# Antibody Fv substitutions against ubiquitin-related modifier 1

The target was ubiquitin-related modifier 1 from Pleosporineae: MSDDATIPITIEFSGGLEILFANQKKYNLSLPTKDESGEPATVAFLVRYLCDHIMKDPRKELFVLDDTVRPGILVLINEADWELEGEDKYQVQKDDHIMFVSTLHGG

The starting Fv, with heavy (HC) and light (LC) chains each numbered sequentially, was: VH: DVQLQESGPSLVKPSQTLSLTCSVTGDLSLFTLWSWIRKFPGNRLEYMGFVIGRRITVYNPSLKSRISITRDTSKNQYYLDLNSVTTEDTATYYCANDDMDYWGQGTLVTVSA VL: DIVLTQSPATLSVTPGNSVSLSCRASQSVLEGLHWYQQKSHESPRLLIKYISELASGIPSRFSGSGSGTDFTLSINSVETEDFGMYFCQQDLLASTTFGGGTKLEIK

Predicted complex (target, then binder):
Amino acid sequence: MSDDATIPITIEFSGGLEILFANQKKYNLSLPTKDESGEPATVAFLVRYLCDHIMKDPRKELFVLDDTVRPGILVLINEADWELEGEDKYQVQKDDHIMFVSTLHGG
Amino acid sequence: DVQLQESGPSLVKPSQTLSLTCSVTGDLSLFTLWSWIRKFPGNRLEYMGFVIGRRITVYNPSLKSRISITRDTSKNQYYLDLNSVTTEDTATYYCANDDMDYWGQGTLVTVSA
Amino acid sequence: DIVLTQSPATLSVTPGNSVSLSCRASQSVLEGLHWYQQKSHESPRLLIKYISELASGIPSRFSGSGSGTDFTLSINSVETEDFGMYFCQQDLLASTTFGGGTKLEIK
Repeated sequence: MSDDATIPITIEFSGGLEILFANQKKYNLSLPTKDESGEPATVAFLVRYLCDHIMKDPRKELFVLDDTVRPGILVLINEADWELEGEDKYQVQKDDHIMFVSTLHGG
Repeated sequence: DVQLQESGPSLVKPSQTLSLTCSVTGDLSLFTLWSWIRKFPGNRLEYMGFVIGRRITVYNPSLKSRISITRDTSKNQYYLDLNSVTTEDTATYYCANDDMDYWGQGTLVTVSA
Repeated sequence: DIVLTQSPATLSVTPGNSVSLSCRASQSVLEGLHWYQQKSHESPRLLIKYISELASGIPSRFSGSGSGTDFTLSINSVETEDFGMYFCQQDLLASTTFGGGTKLEIK
């Protein structure tokens, strides 16, 4: 069997972040279940995937700093702050709704 | 299709708390950020802040010590509380979705002794 | 804080003539500049999003242009229903602010 299994998820951008993603706030994605190393896909992998496959704007520093979302971006996993879910180590699940919101303060 | 409607008192005395409700009907998938905006006499608009989910809030720093935005997911309503009001808080208050392409009709609140 | 300065404050025009309204940002807002119309006793109505994209149902006599810090809303052949207030708004940096508005009135 192929190792290219995917899961459906919904991604949402707000606070101006959608400008990096073709002015589209909501994406329905088929996310690979495994990261580049064959480990289960986490939010850390999702962020790289968004930068590598979805982002249309070259200014990655407006989204990512030091291999994670930049300070000042709220990350919500199913309407809960990702700090309650393990942050970038959270394993993405089928039908997750993950939202990225840029806020007034950079951190 | 979405409709928003603000409700609450039209007159509030100085030092009291201004409390408003926004009732939302229709396609709730259009609402991720649940926003309040106000318009002062003289046509100046001020974005007040938003709530996401039940309790995640971001407020305009100029209001941070006085404002609370909360949401009751069981009633499709969200609320604005602005405490310690003065006459400078006299404005028309609007609720809106995150794209601000759907607005309530607005409610004028006058702060007066 | 990003300050949006609109000029002129009031613009008098005879119906049928064309006008341009200016919005200047204190720093770059990239593509995160939007325009609203507000007629007397009505709520604001989104006209233009992302500098130049017409919102749904907006007549083609409205157009937007600009980049960086200088933006223009143009109305070709003003109609009597166009009189009212016009506001620019930015939200790129999660610091949503509005311009002071331009009143478009009959000459």

All structures and binding outcomes here were computed, and none was measured experimentally.

## Trial 1: HC L33H + HC D99S

HC L33H + HC D99S left predicted affinity about level, and neither was kept. In CDR-H1, histidine gave up leucine's packing on target M99. In CDR-H3, serine reduced a salt bridge with target K25 to a hydrogen bond, but neighboring HC D98 took over the bridge, possibly compensating.

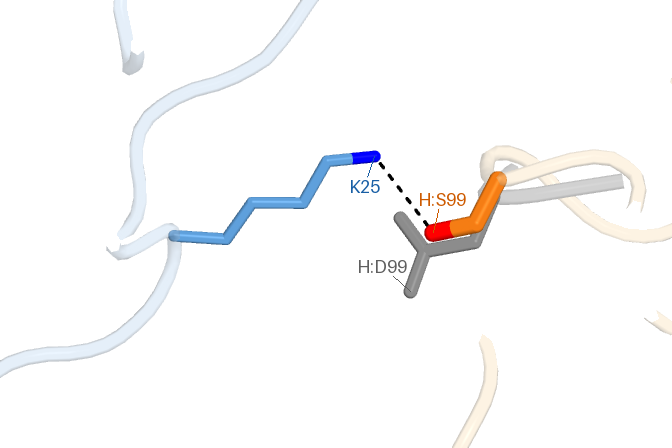
HC D99S beside target K25, with the old side chain gray, the new one orange and target residues blue. Throughout, dashed lines are the polar contacts of just the one model drawn; the text follows the consensus of the predictions, so the two can differ.

## Trial 2: HC R54Y + HC I56T

The CDR-H2 pair HC R54Y + HC I56T was computed to be favorable and became the current lead. Arginine had made no stable contact, whereas tyrosine lay against target E79 and A80, with a backbone hydrogen bond to E79. Threonine traded isoleucine's contacts with target L76 and D81 for L74. HC F50 also reached L74, and framework HC R71 formed a salt bridge with E79, so the gain may reflect better seating of the whole loop.

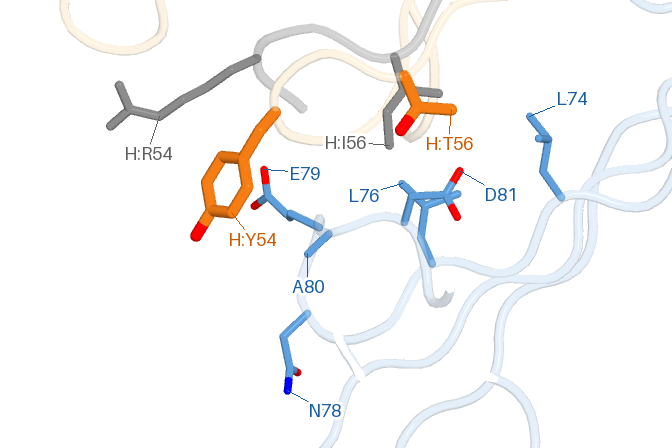
HC R54Y and HC I56T near target L74, L76, E79, A80 and D81.

## Trial 3: HC T32Y + LC L92K

HC T32Y + LC L92K made little predicted difference and was dropped. Tyrosine shifted this CDR-H1 position's packing from target E12 and M99 to E79 and H97, apparently an even exchange. In CDR-L3, lysine merely grazed target G15, much as leucine had.

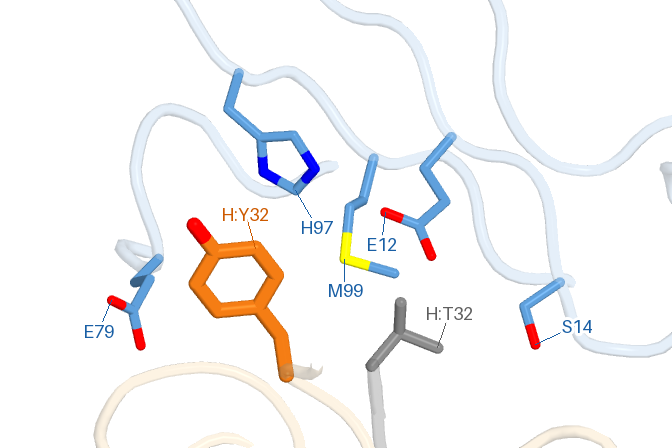
HC T32Y among target E12, E79, H97 and M99.

## Trial 4: HC R55M + LC L30Q

Predicted affinity fell with HC R55M + LC L30Q, so the current lead stood. Neither residue at HC 55 held a contact with the target. In CDR-L1, glutamine only brushed target R59, against which leucine had packed. Losing that nonpolar contact was a plausible cost, although the pair was not separated.

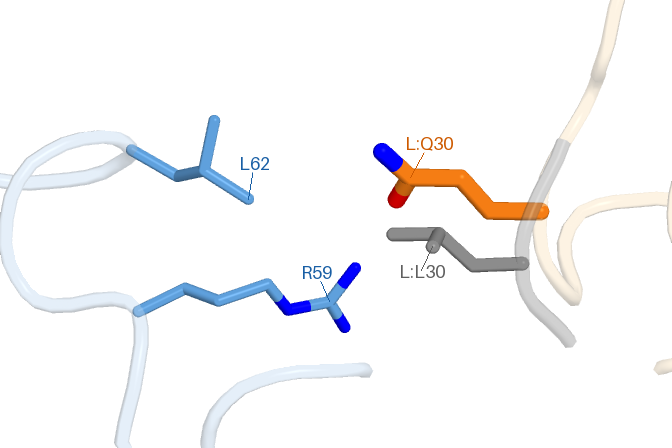
LC L30Q near target R59 and L62.

## Trial 5: HC G53K + LC E31Y

HC G53K + LC E31Y was expected to hurt greatly and was rejected. Tyrosine reached target G16 and R70 but forfeited glutamate's salt bridge with target R59 and its packing on I19. Lysine touched target E79, while HC Y54 lost its backbone bond there and HC F50 left L74. A long side chain replacing glycine may have unseated CDR-H2.

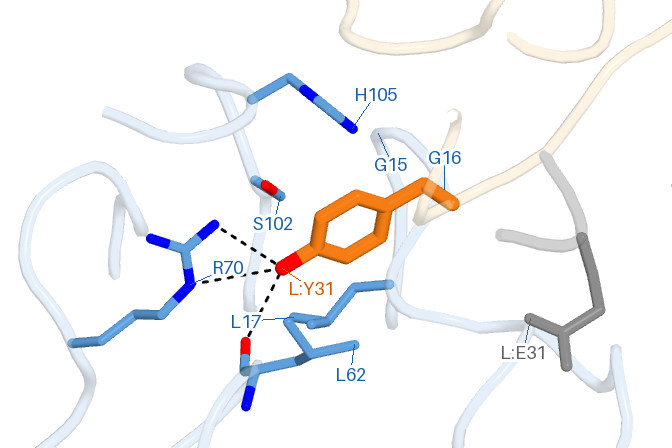
LC E31Y near target G16, L62 and R70, with the old binder laid onto the new pose.

## Trial 6: HC G53R + LC E31I

Predicted affinity dropped sharply with HC G53R + LC E31I, which was also rejected. No reliable binding pose emerged, so the new contacts could not be read. Like the previous variant, this one put a long cation at HC 53 and removed the charge that paired with target R59; either could have been responsible.

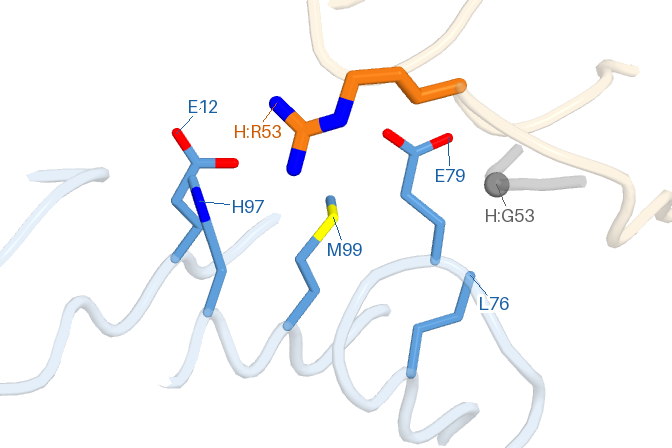
HC G53R near target L76, E79 and M99, with the variant laid onto the earlier design's pose.

## Trial 7: HC Y54E + HC T56R + HC Y59R

HC Y54E + HC T56R + HC Y59R was computed to be unfavorable and was not adopted. HC R56 retained contact with target L74 and added a salt bridge to D81, while HC 59 stayed off the interface. Glutamate, however, lost tyrosine's hold on target E79 and A80, and may have been repelled by E79. The salt bridges from HC R71 and LC E31 also disappeared.

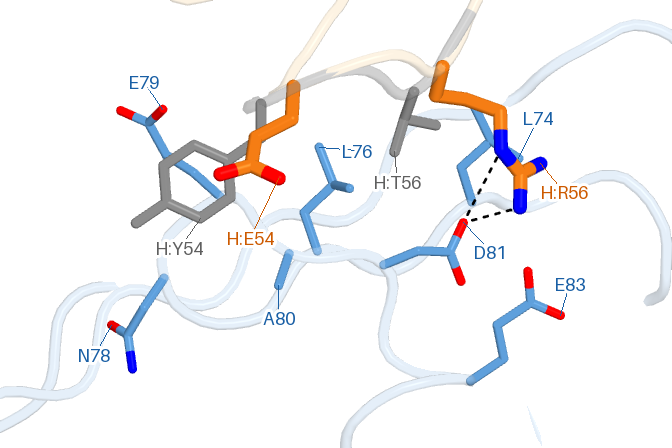
HC Y54E and HC T56R near target L74, E79, A80 and D81.

## Trial 8: HC T32A + HC Y59T

With HC T32A + HC Y59T, predicted affinity barely moved, and the current lead stayed. Alanine scarcely reached target E12 and M99, suggesting that threonine's packing there had been worth little. HC 59 again made no lasting contact.

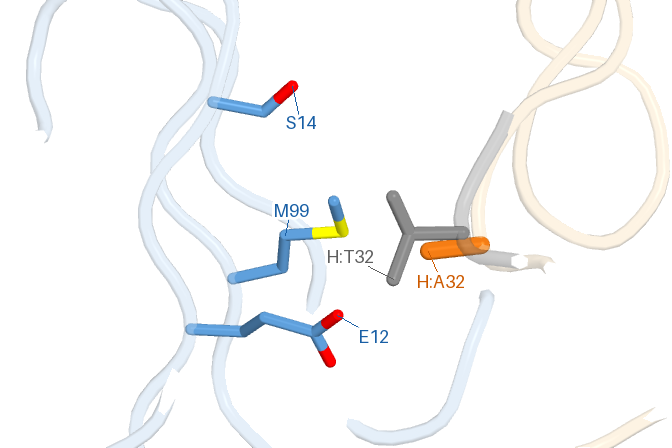
HC T32A near target E12, S14 and M99.

## Trial 9: LC L93Y + LC A94S

Predicted affinity rose with the CDR-L3 pair LC L93Y + LC A94S, and both were carried forward. Tyrosine kept the backbone bond to target G15, added one to L104, and moved its packing from L17, L62 and S102 to R70, T103 and L104. Where alanine had made only glancing contacts, serine hydrogen-bonded to the backbone of target S102 and rested on T103. This pairing with the target's C-terminal segment apparently outweighed several lost HC contacts.

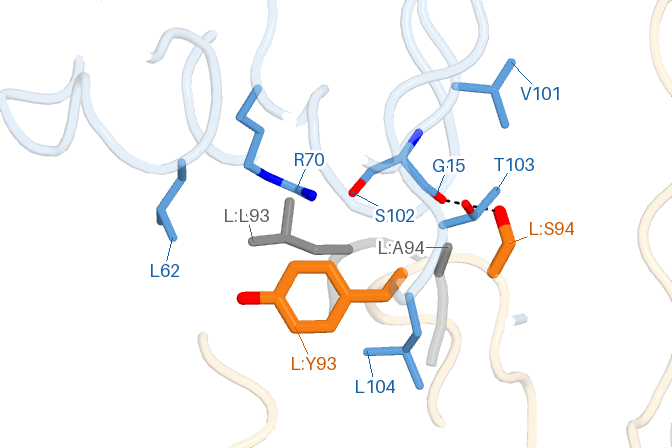
LC L93Y and LC A94S near target G15, R70, S102, T103 and L104.

## Trial 10: HC G53S + LC L30D

HC G53S + LC L30D was computed to be roughly neutral and was set aside. Aspartate turned leucine's by then marginal contacts into packing on target I19 and a salt bridge with R59. Serine touched target E79, but HC Y54 lost its backbone bond and its contact with A80. The gains and losses may have canceled.

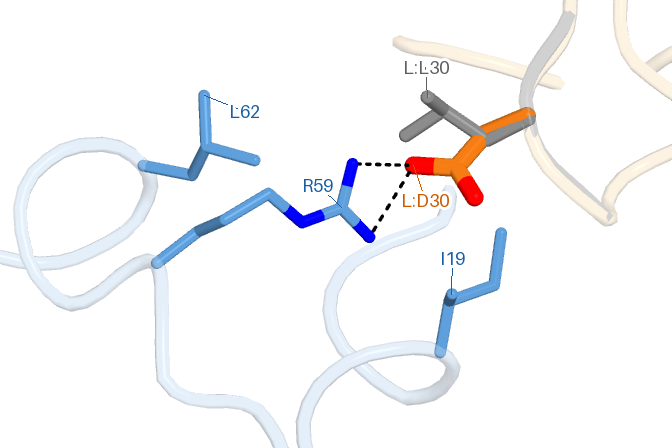
LC L30D near target I19, R59 and L62.

## Trial 11: LC G32L + LC S95R

LC G32L + LC S95R was expected to help and gave the next lead. Glycine had hardly reached target I19, whereas leucine packed against both G16 and I19, and nearby LC L30 settled onto I19 and L62. Arginine contacted target L104 just as serine had. Fuller nonpolar cover of I19 was the likelier explanation, though it was not isolated.

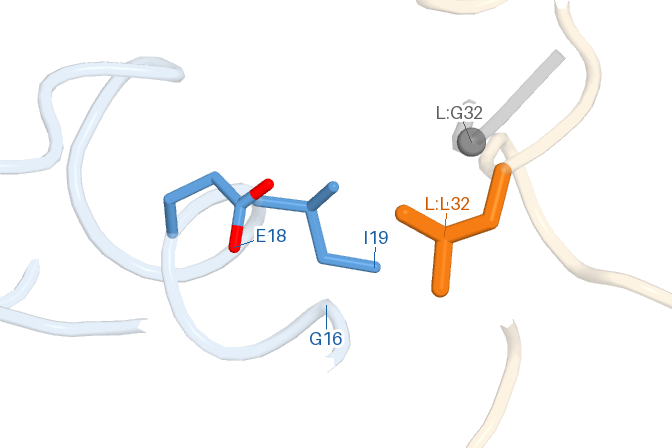
LC G32L near target G16, E18 and I19.

## Trial 12: HC T32H + HC I52V + LC T96V

Predicted affinity rose with HC T32H + HC I52V + LC T96V, and all three entered the current lead. Threonine at HC 32 had by then lost stable contact; histidine packed against target E79 and H97 and hydrogen-bonded to both. Tyrosine had reached the same residues without those bonds, hinting that polar fit mattered more than bulk. HC V52 preserved isoleucine's packing on target L76 and M99, HC L33 regained M99, and LC 96 remained uninvolved.

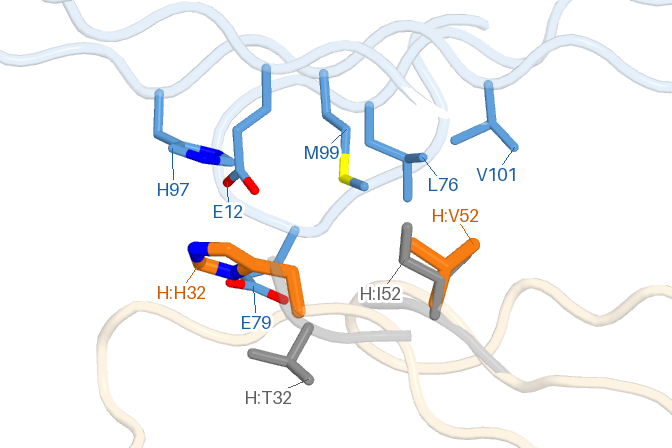
HC T32H and HC I52V near target L76, E79, H97 and M99.

## Trial 13: HC L30I + HC L33N + LC Y93G

HC L30I + HC L33N + LC Y93G lowered predicted affinity and was discarded. Glycine retained the backbone bonds but lost tyrosine's packing on target R70, T103 and L104. Asparagine largely withdrew from target M99, and HC 30 lost its faint contacts. HC H32 also lost its hydrogen bonds, so the cost could have come from either chain.

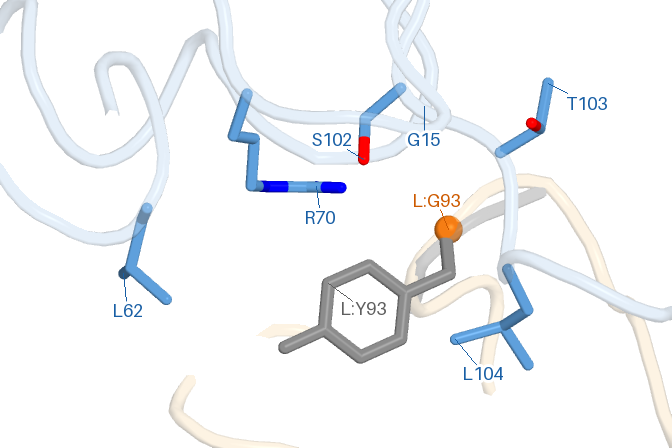
LC Y93G near target G15, R70, T103 and L104.

## Trial 14: HC T56M + LC D91L

No appreciable change was predicted for HC T56M + LC D91L, and neither was retained. Methionine extended threonine's contact with target L74 to L76 and D81. Leucine removed a negative charge near target E18 and packed on G15. However, backbone bonds from LC Y93 to target G15 and from LC S94 to S102 were lost, perhaps offsetting those gains.

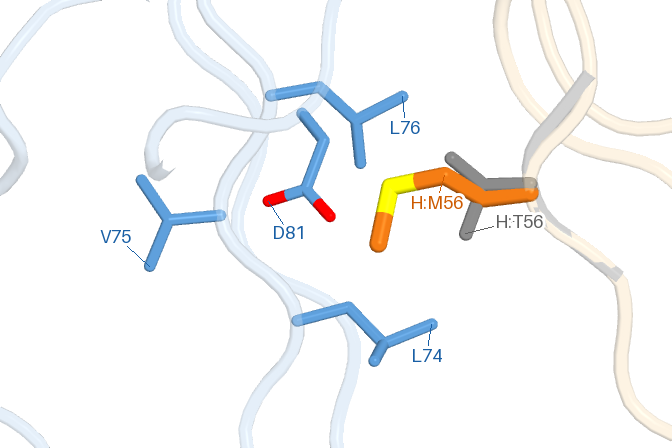
HC T56M near target L74, L76 and D81.

## Trial 15: HC Y54N + HC D98L

HC Y54N + HC D98L was expected to hurt, leaving the current lead in place. Asparagine kept the backbone bond to target E79 but no longer covered A80. Leucine removed a like-charge approach to target E12, yet sacrificed aspartate's hydrogen bond to S14 and salt bridge with K25. HC H32 also lost its bond to target H97. These losses probably exceeded any relief from repulsion.

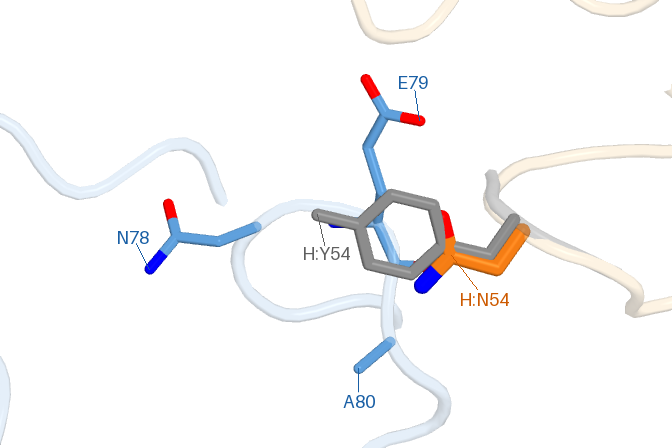
HC Y54N near target N78, E79 and A80.

## The final design and what the predictions favor

The best design came from trial 12, with a confidently modelled interface and far higher predicted affinity than the start. It carried HC T32H + I52V + R54Y + I56T and LC G32L + L93Y + A94S + S95R + T96V.

Its sequence was: VH: DVQLQESGPSLVKPSQTLSLTCSVTGDLSLFHLWSWIRKFPGNRLEYMGFVVGYRTTVYNPSLKSRISITRDTSKNQYYLDLNSVTTEDTATYYCANDDMDYWGQGTLVTVSA VL: DIVLTQSPATLSVTPGNSVSLSCRASQSVLELLHWYQQKSHESPRLLIKYISELASGIPSRFSGSGSGTDFTLSINSVETEDFGMYFCQQDLYSRVTFGGGTKLEIK

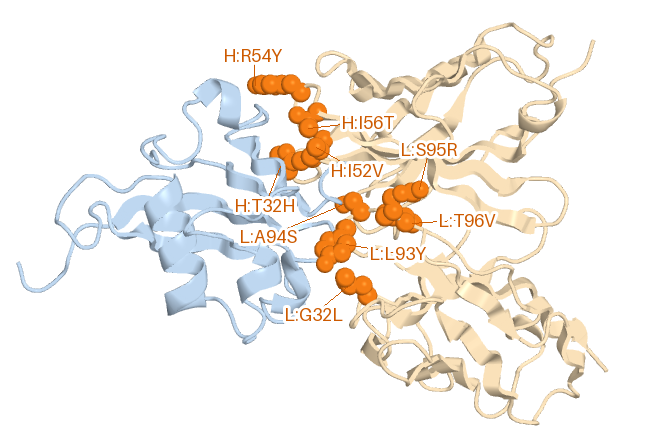
The final complex, with the target pale blue, the binder pale orange and side chains that differ from the start as orange spheres.

Because substitutions always came in groups, individual preferences remained inferences. On the heavy chain, the predictions favored nonpolar cover of target strand residues L74, L76 and M99 by HC F50, V52 and L33. Around target E79, they favored an aromatic at HC 54, a hydrogen-bonding histidine at HC 32 and the salt bridge from HC R71.

On the light chain, they favored leucine at LC 32 against target I19, and tyrosine at LC 93 with serine at LC 94 along target S102 to L104. LC Y50 stayed against target E18, I19 and N23. Acidic partners suited the target's basic residues: LC E31 for R59, and HC D98 and D99 for K25.

The predictions argued most strongly against long cations at HC 53 combined with loss of LC E31. Variants that replaced HC Y54 or stripped the ring from LC Y93 also fared worse. Removing the like-charge contacts near target E12 or E18 brought no predicted gain in variants that lost hydrogen bonds along the way.